A site that mixes greasy side chains with many charged ones asks a binder to bury the first kind without leaving the second stripped of water and unpaired. Autophagy-related protein 8 posed this problem to an antibody Fv. All structures and outcomes here were computed, and none was measured.

Target: MRSQFKDDFSFEKRKTESQRIREKYPDRIPVICEKVDKSDIAAIDKKKYLVPSDLTVGQFVYVIRKRIKLSPEKAIFIFIDEILPPTAALMSTIYEEHKSEDGFLYITYSGENTFGTVFPF

Starting design: VH: EVQLVQSGAEVKKPGASVKVSCKASGYTFTSYYMHWVRQAPGQGLEWIGYINPRSGSTTYRRKFQGRVTMTADTSTSTVYMELSSLRSEDTAVYYCARSIDYYHPLVLAYWGQGTLVTVSS VL: DVQVTQSPSSLSASVGDRVTITCRSSQSDEYQFKLDVVSWYLHKPGKAPQLLIYETSNRASGVPDRFSGSGSGTDFTLTISSLQPEDFATYYCQQMEISSTTFGQGTKVEIK

Predicted starting complex, target first:
């Protein structure tokens, strides 16, 4: 999965940054959230997030919907390592299983299911 | 009808601890976050933190980290907030408050009656 | 944490007046800490706070339609279109971050 954040910053810079922010906020999870390149859905204006460990995927999706002002009838799909995570999953569990080697959790969103036939949020 | 009933007023000396209870009824206790908010005399509202009663996970404002402990007892539908190393500045009315719904965990729709904690030498 | 400032700190008004209270928060910085929505609460001495508005403009159940909210970004407004005697209270805005929340310092509304 292509990431603009990974394109813009070297691995060493990203690793250093994630270590710094984890030391400053040890109870928070550093997340990079970006739009899938080809989707028509609104692009998010801020990509860096610190989320609590007990926030669910569904609650995080709600944050993203509000940030991009997505109308209630429109679908959004969230992907982590190209997999649609369960809405009830904790972000902490997702982080431990799917964090990048640089220490960030990478999440992409789309208005279309680009990786399969999983139910939208 | 959602009701939150708090324990009675407390008078404590500096250096002691206080434990305030909040008994919930009229809803599924484990489905909503429970928050604590205080108001010192002549001051505004100050958010302390919340507990997820289902998991026991907590999030505290940094200022209270290390001095506050929130717990939940699902068998009695009761949340507790313990504040240690009390100072005169901790004199306040302490409120428990329940979130409005799953999607707005920080919106405080239902409030307890408040518990006055007085810290004096 | 986000800094939240209400204006004015206090005001006096007559029954029937239109009252406007503003809430301003610090800008989001490097990491998204702030949701671009606020809630508004009413608080009278000796009583628990009461939710008035959530998600910037949604009235909570049972709240009269004279209360309305608006705004975006860092600037938000609570409006009372026609002040009533029971509206004498202190009003708080609540800025929400992803993992925490901050109340403004409050605005005391006194009826002349």
């Amino acid at each position: 999965m292509r990431s603009q954040f990974k394109d813009d910053f070297s691995f060493e810079k990203r690793k250093t940054e994630s270590q710094r922010i984890r030391e400053k906020y040890p109870d928070r999870i550093p997340v990079i959230c970006e739009k899938v390149d080809k989707s028509d859905i609104a692009a998010i204006d801020k990509k860096k997030y610190l989320v609590p460990s007990d926030l669910t995927v569904g609650q995080f999706v709600y944050v993203i919907r509000k940030r991009i002002k997505l109308s209630p009838e429109k679908a959004i799909f969230i992907f982590i390592d190209e997999i649609l995570p369960p809405t009830a999953a904790l972000m902490s569990t997702i982080y431990e299983e799917h964090k990048s080697e640089d220490g960030f959790l990478y999440i992409t969103y789309s208005g279309e299911n680009t990786f399969g036939t999983v139910f939208p949020f | 009808e959602v009701q939150l009933v708090q324990s009675g007023a407390e008078v404590k000396k500096p250096g002691a601890s206080v434990k305030v209870s909040c008994k919930a009824s009229g809803y599924t206790f484990t489905s909503y976050y429970m928050h604590w908010v205080r108001q010192a005399p002549g001051q505004g509202l100050e958010w302390i933190g919340y507990i997820n009663p289902r998991s026991g996970s907590t999030t505290y404002r940094r200022k209270f980290q290390g001095r506050v402990t929130m717990t939940a007892d699902t068998s009695t539908s009761t949340v507790y907030m313990e504040l240690s190393s009390l100072r005169s500045e901790d004199t306040a009315v302490y409120y428990c408050a329940r979130s409005i719904d799953y999607y707005h965990p920080l919106v405080l729709a239902y409030w307890g009656q408040g518990t006055l904690v007085t810290v004096s030498s | 944490d986000v800094q939240v400032t209400q204006s004015p700190s206090s005001l006096s008004a007559s029954v029937g007046d239109r009252v406007t209270i503003t809430c301003r928060s610090s800008q989001s910085d490097e990491y998204q800490f702030k949701l671009d929505v606020v809630s508004w609460y009413l608080h009278k001495p000796g009583k628990a706070p009461q939710l008035l508005i959530y998600e910037t403009s949604n009235r909570a159940s049972g709240v009269p339609d004279r209360f309305s909210g608006s705004g975006s970004g860092t600037d938000f407004t609570l409006t009372i279109s026609s002040l009533q005697p029971e509206d004498f209270a202190t009003y708080y805005c609540q800025q929400m971050e992803i993992s925490s929340t901050t109340f403004g310092q409050g605005t005391k509304v006194e009826i002349k």

Binder residues carry H: or L: for the heavy or light chain, and target residues have no prefix. Numbering is sequential along each chain, following no antibody scheme.

Initially, CDR-L1 lay against the strand bearing Lys48, Tyr49 and Leu50, and CDR-L3 reached Val51 and Pro52. CDR-H3 met the helix carrying Gln59 and Tyr62.

With L:Y31Q, the predicted association deteriorated. In CDR-L1, L:Tyr31 had hydrogen-bonded to Glu17 and nestled among Ile21, Lys48, Tyr49, Leu50 and Phe104. Glutamine offered a polar tip without a ring, but the mutant could not be placed reliably, so its contacts were unknown.

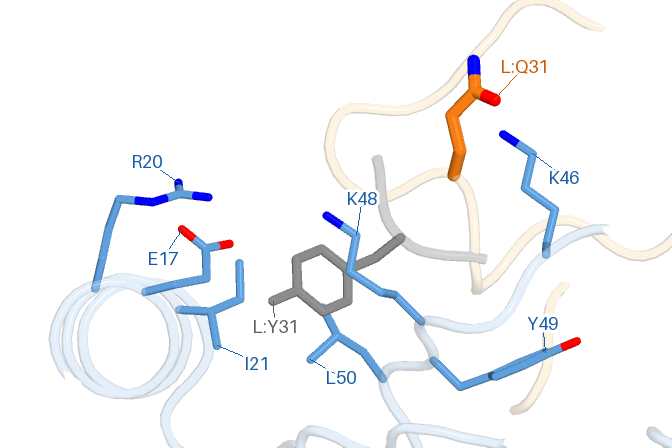
L:Y31Q overlaid on the earlier pose, with the old side chain gray, the new one orange, and target residues including Glu17, Ile21 and Leu50 blue. Dashes in these pictures mark polar contacts in a single prediction; the description keeps to bonds found in a majority of the models.

The next change was L:Y31L, and the computed outcome was a decline. Again no dependable pose emerged. Leucine has neither tyrosine's flat face nor its hydroxyl, which suggested that hydrophobicity alone was insufficient.

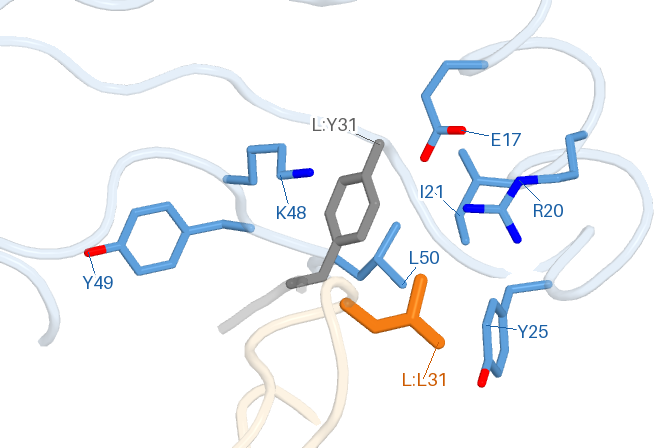
L:Y31L overlaid on the earlier pose near Glu17, Ile21 and Leu50.

Under L:Y31W, the modelled interface became stronger. Tryptophan kept tyrosine's partners, including the Glu17 hydrogen bond, and also reached Pro30. Nearby, L:Glu30 and L:Gln32 gained backbone hydrogen bonds with Lys46. The indole probably filled the pocket more fully while still supplying a donor, and this mutant became the best design so far.

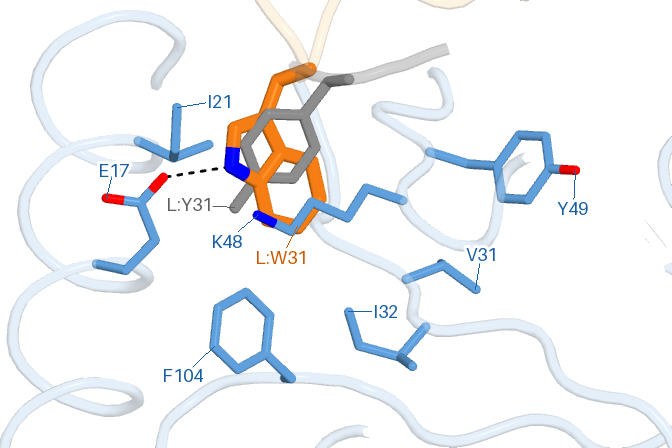
L:Y31W among Glu17, Ile21, Lys48 and Phe104.

Predicted affinity for L:S99R was severely compromised. In CDR-L3, serine had hydrogen-bonded to Arg28 and rested against Pro52. The mutant had no trustworthy pose, but a long cation beside Arg28 could have caused both crowding and repulsion.

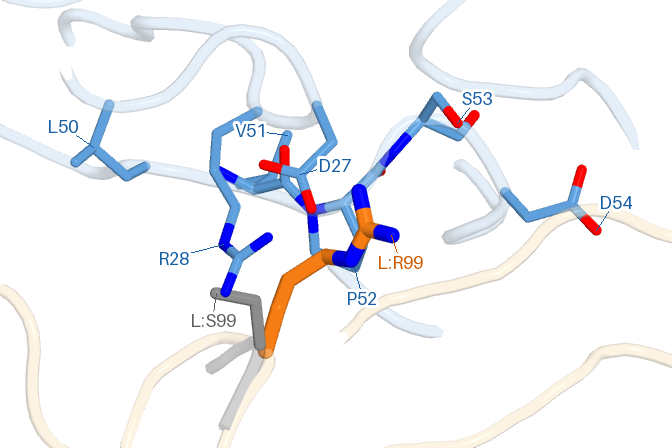
L:S99R overlaid on the earlier pose near Arg28, Pro52 and Asp54.

With L:S99L, the modelled association weakened. Leucine found no lasting partner in place of serine's, while H:Asn52 and H:Ser57 lost touch with Asp54, and H:Arg62 with Tyr25. Since a neutral replacement also suffered, bulk or the missing hydroxyl probably mattered. Serine stayed.

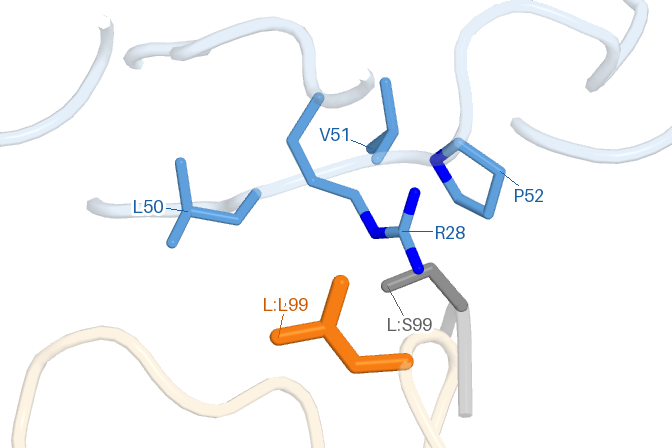
L:S99L beside Arg28, Leu50, Val51 and Pro52.

The binder next received H:H104G, and predicted binding declined. This CDR-H3 histidine had leaned on Tyr62 and hydrogen-bonded to it. Glycine removed the side chain and may have loosened the loop, although the pose was too uncertain to tell.

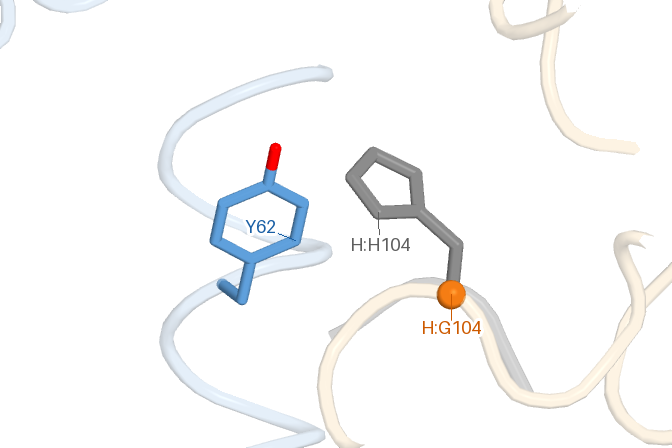
H:H104G overlaid on the earlier pose beside Tyr62.

Under L:W31Y+L:K34A, the computed interface became weaker. Tyrosine gave up Pro30, and the neighbouring backbone bonds with Lys46 disappeared, whereas L:Ala34 preserved lysine's backbone bond to Arg67. This pointed toward the smaller ring, consistent with the earlier comparison, but the alanine's effect was not isolated. Neither change was kept.

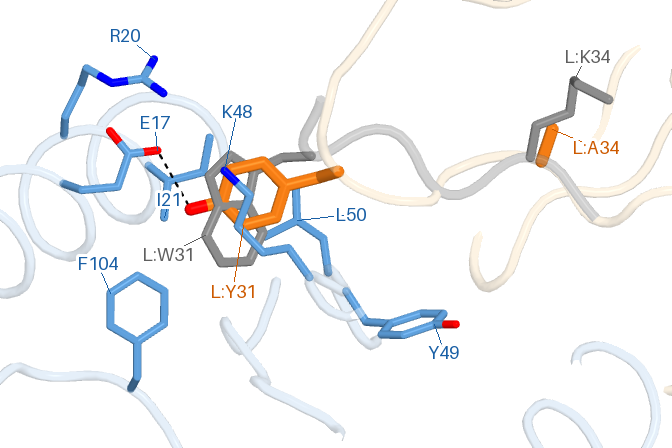
L:W31Y+L:K34A, with Glu17, Ile21, Leu50 and Phe104 shown.

Predicted affinity for L:F33P was improved. Proline retained phenylalanine's contacts with Lys46, Tyr49 and Arg67 but lost Val63, and the backbone bonds from L:Glu30 and L:Gln32 to Lys46 lapsed. The contacts did not explain the gain, though proline may have stiffened CDR-L1 in a suitable shape. It was carried forward.

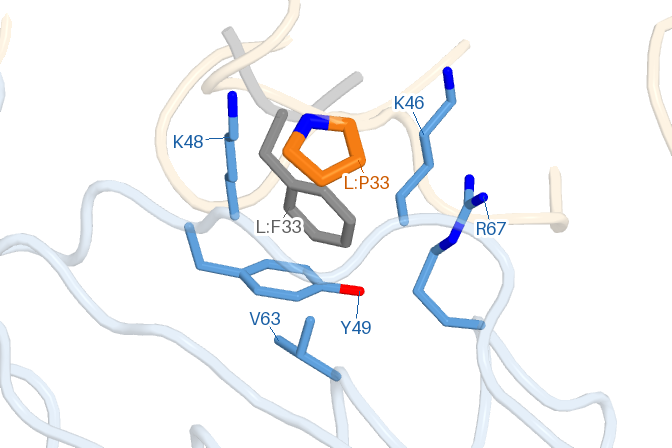
L:F33P beside Lys46, Tyr49, Val63 and Arg67.

With H:H104A, the predicted association improved. Alanine still touched Tyr62, without histidine's hydrogen bond, while L:Leu35, L:Asp36 and L:Val37 gained contacts with Lys66. A methyl group perhaps let the light chain settle closer while providing packing and backbone restraint that glycine could not. Alanine joined the best design so far.

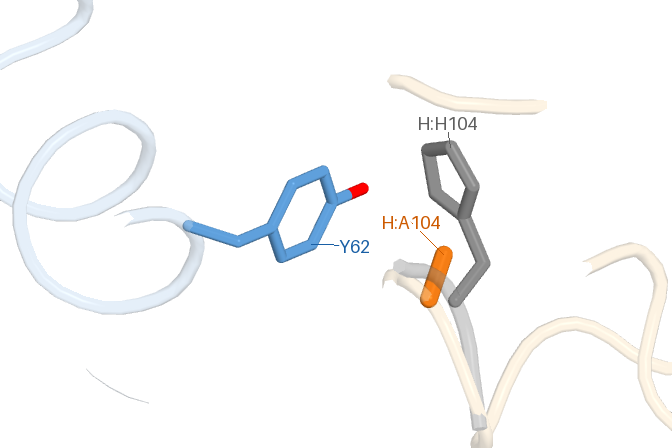
H:H104A beside Tyr62.

The change L:E30Q followed, and the computed outcome was a decline. This CDR-L1 glutamate had sat near the like-charged Glu17 but formed a salt bridge with Lys48. Glutamine made only a hydrogen bond to Lys48, and H:Thr59 lost its bond to Arg28. The ion pair apparently outweighed the repulsion, and glutamate remained.

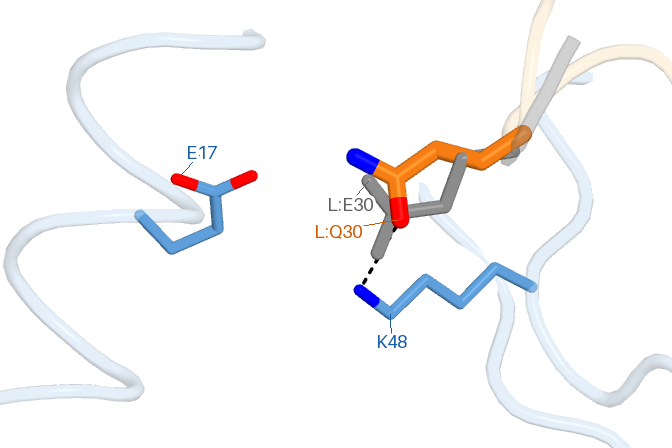
L:E30Q with Glu17 and Lys48.

Under H:V107I+L:D36N, the modelled interface became stronger. In CDR-H3, isoleucine grazed Tyr62, whereas valine had lacked a consistent contact. In CDR-L1, asparagine kept aspartate's contacts with Lys66 and Lys69 and added a hydrogen bond to the Arg67 backbone. An amide can donate to a carbonyl as a carboxylate cannot, but either change could have supplied the gain. Both were kept.

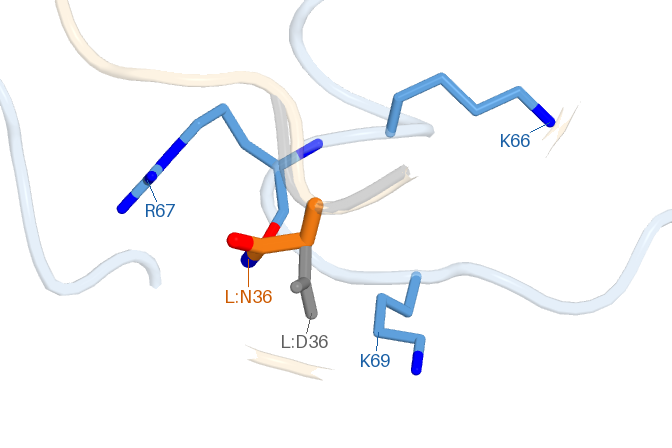
L:D36N beside Lys66, Arg67 and Lys69.

Predicted affinity for H:Y103G+L:P33V was compromised. In CDR-H3, tyrosine had covered Gly58 and Tyr62, whereas glycine merely brushed Gln59 and Tyr62. Valine kept proline's partners. Hydrogen bonds elsewhere were gained with Gln59 and Lys46 but lost with Arg28 and Thr56. Lost aromatic packing or looser loops could have been responsible, and the pair was dropped.

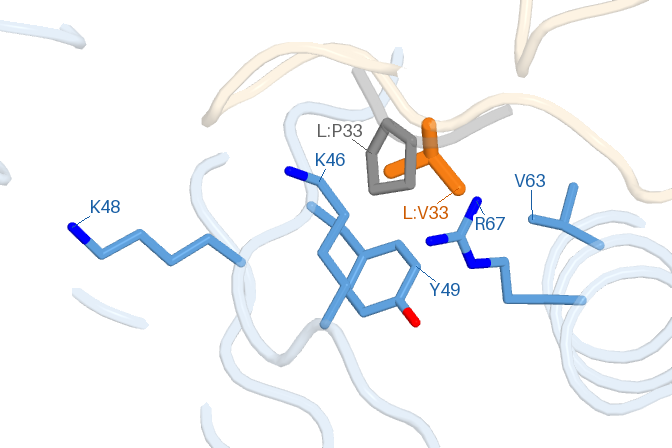
L:P33V beside Lys46, Tyr49 and Arg67.

With H:Y102H+L:W31F, the computed association deteriorated. In CDR-H3, histidine kept the backbone bond to Gln59 but lost tyrosine's packing and its hydrogen bond to Thr56. Phenylalanine, lacking a side-chain donor, surrendered the Glu17 bond along with Pro30, Tyr49 and Phe104. Both smaller rings plausibly contributed, and neither was retained.

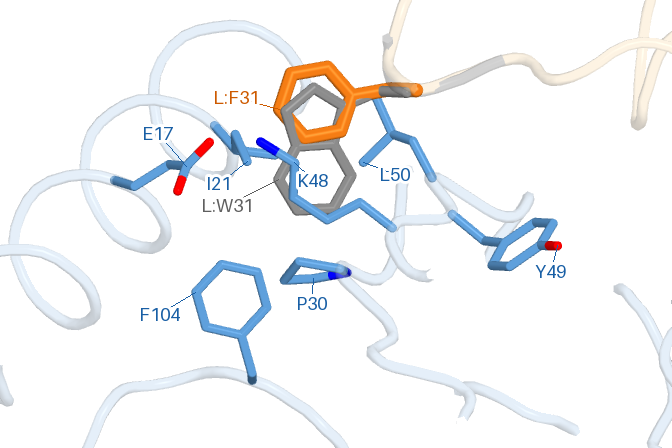
L:W31F among Glu17, Ile21, Pro30 and Phe104.

The binder then received L:W31N, and predicted binding declined steeply. Of tryptophan's partners, asparagine held only Leu50, through packing and a bond between backbones. That main-chain pairing apparently could not compensate for a largely vacant pocket, and tryptophan stayed.

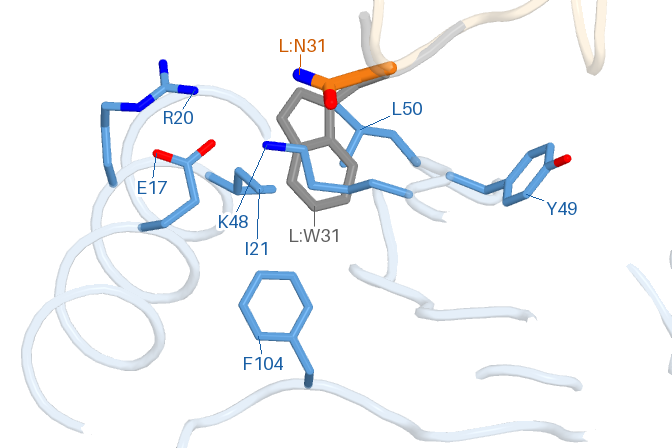
L:W31N among Glu17, Ile21, Leu50 and Phe104.

Under L:P33I, the modelled interface became much weaker. Isoleucine touched Lys46, Tyr49 and Arg67 as proline had, yet L:Trp31 lost its backbone bond with Leu50. This supported the inference that proline served mainly by shaping the loop.

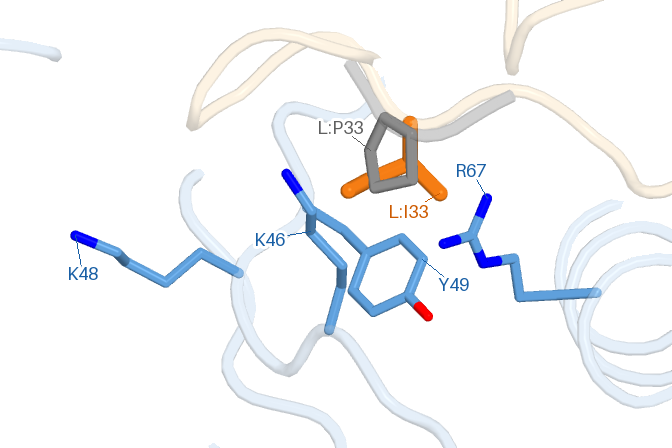
L:P33I beside Lys46, Lys48, Tyr49 and Arg67.

The best design overall carried H:H104A+H:V107I+L:Y31W+L:F33P+L:D36N. It was predicted to bind far better than the start, with a confidently modelled interface.

Final design: VH: EVQLVQSGAEVKKPGASVKVSCKASGYTFTSYYMHWVRQAPGQGLEWIGYINPRSGSTTYRRKFQGRVTMTADTSTSTVYMELSSLRSEDTAVYYCARSIDYYAPLILAYWGQGTLVTVSS VL: DVQVTQSPSSLSASVGDRVTITCRSSQSDEWQPKLNVVSWYLHKPGKAPQLLIYETSNRASGVPDRFSGSGSGTDFTLTISSLQPEDFATYYCQQMEISSTTFGQGTKVEIK

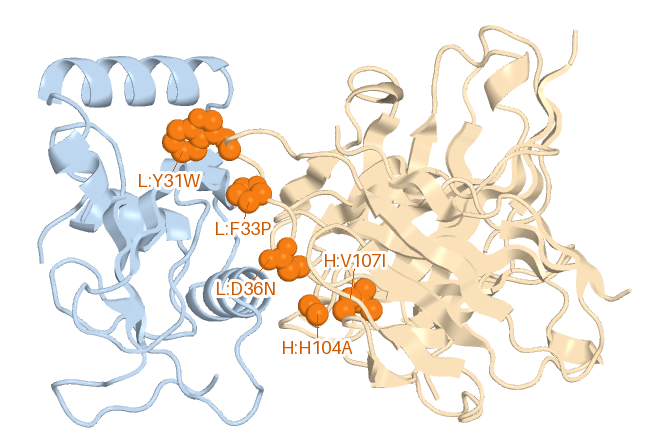
The final complex, with the target pale blue, the binder pale orange, and side chains that differ from the start as orange spheres.

The predictions favored an interface anchored by CDR-L1, with a large aromatic donor, L:Trp31, lying among Ile21, Pro30, Leu50 and Phe104 and bonding to Glu17. Around it they preferred an acid, L:Glu30, facing Lys48, and a rigid residue, L:Pro33, beside Tyr49. The amide of L:Asn36, next to the Arg67 backbone, was favored together with H:Ile107.

Elsewhere they favored small side chains: L:Ser99 against Pro52 and H:Ala104 against Tyr62. H:Tyr102 and H:Tyr103 covered the surface from Thr56 to Tyr62 and seemed worth keeping, although each was replaced only alongside another change. Polar CDR-H2 residues at Asp54, L:Glu55 at Lys66, and L:Ile98 against Val51, Leu55, Phe60 and Val63 also supported the modelled interface but were never varied. The changes the predictions disfavored were shrinking L:Trp31, neutralizing L:Glu30, exchanging L:Pro33 for a branched residue, adding bulk at L:Ser99 and reducing H:Ala104 to glycine.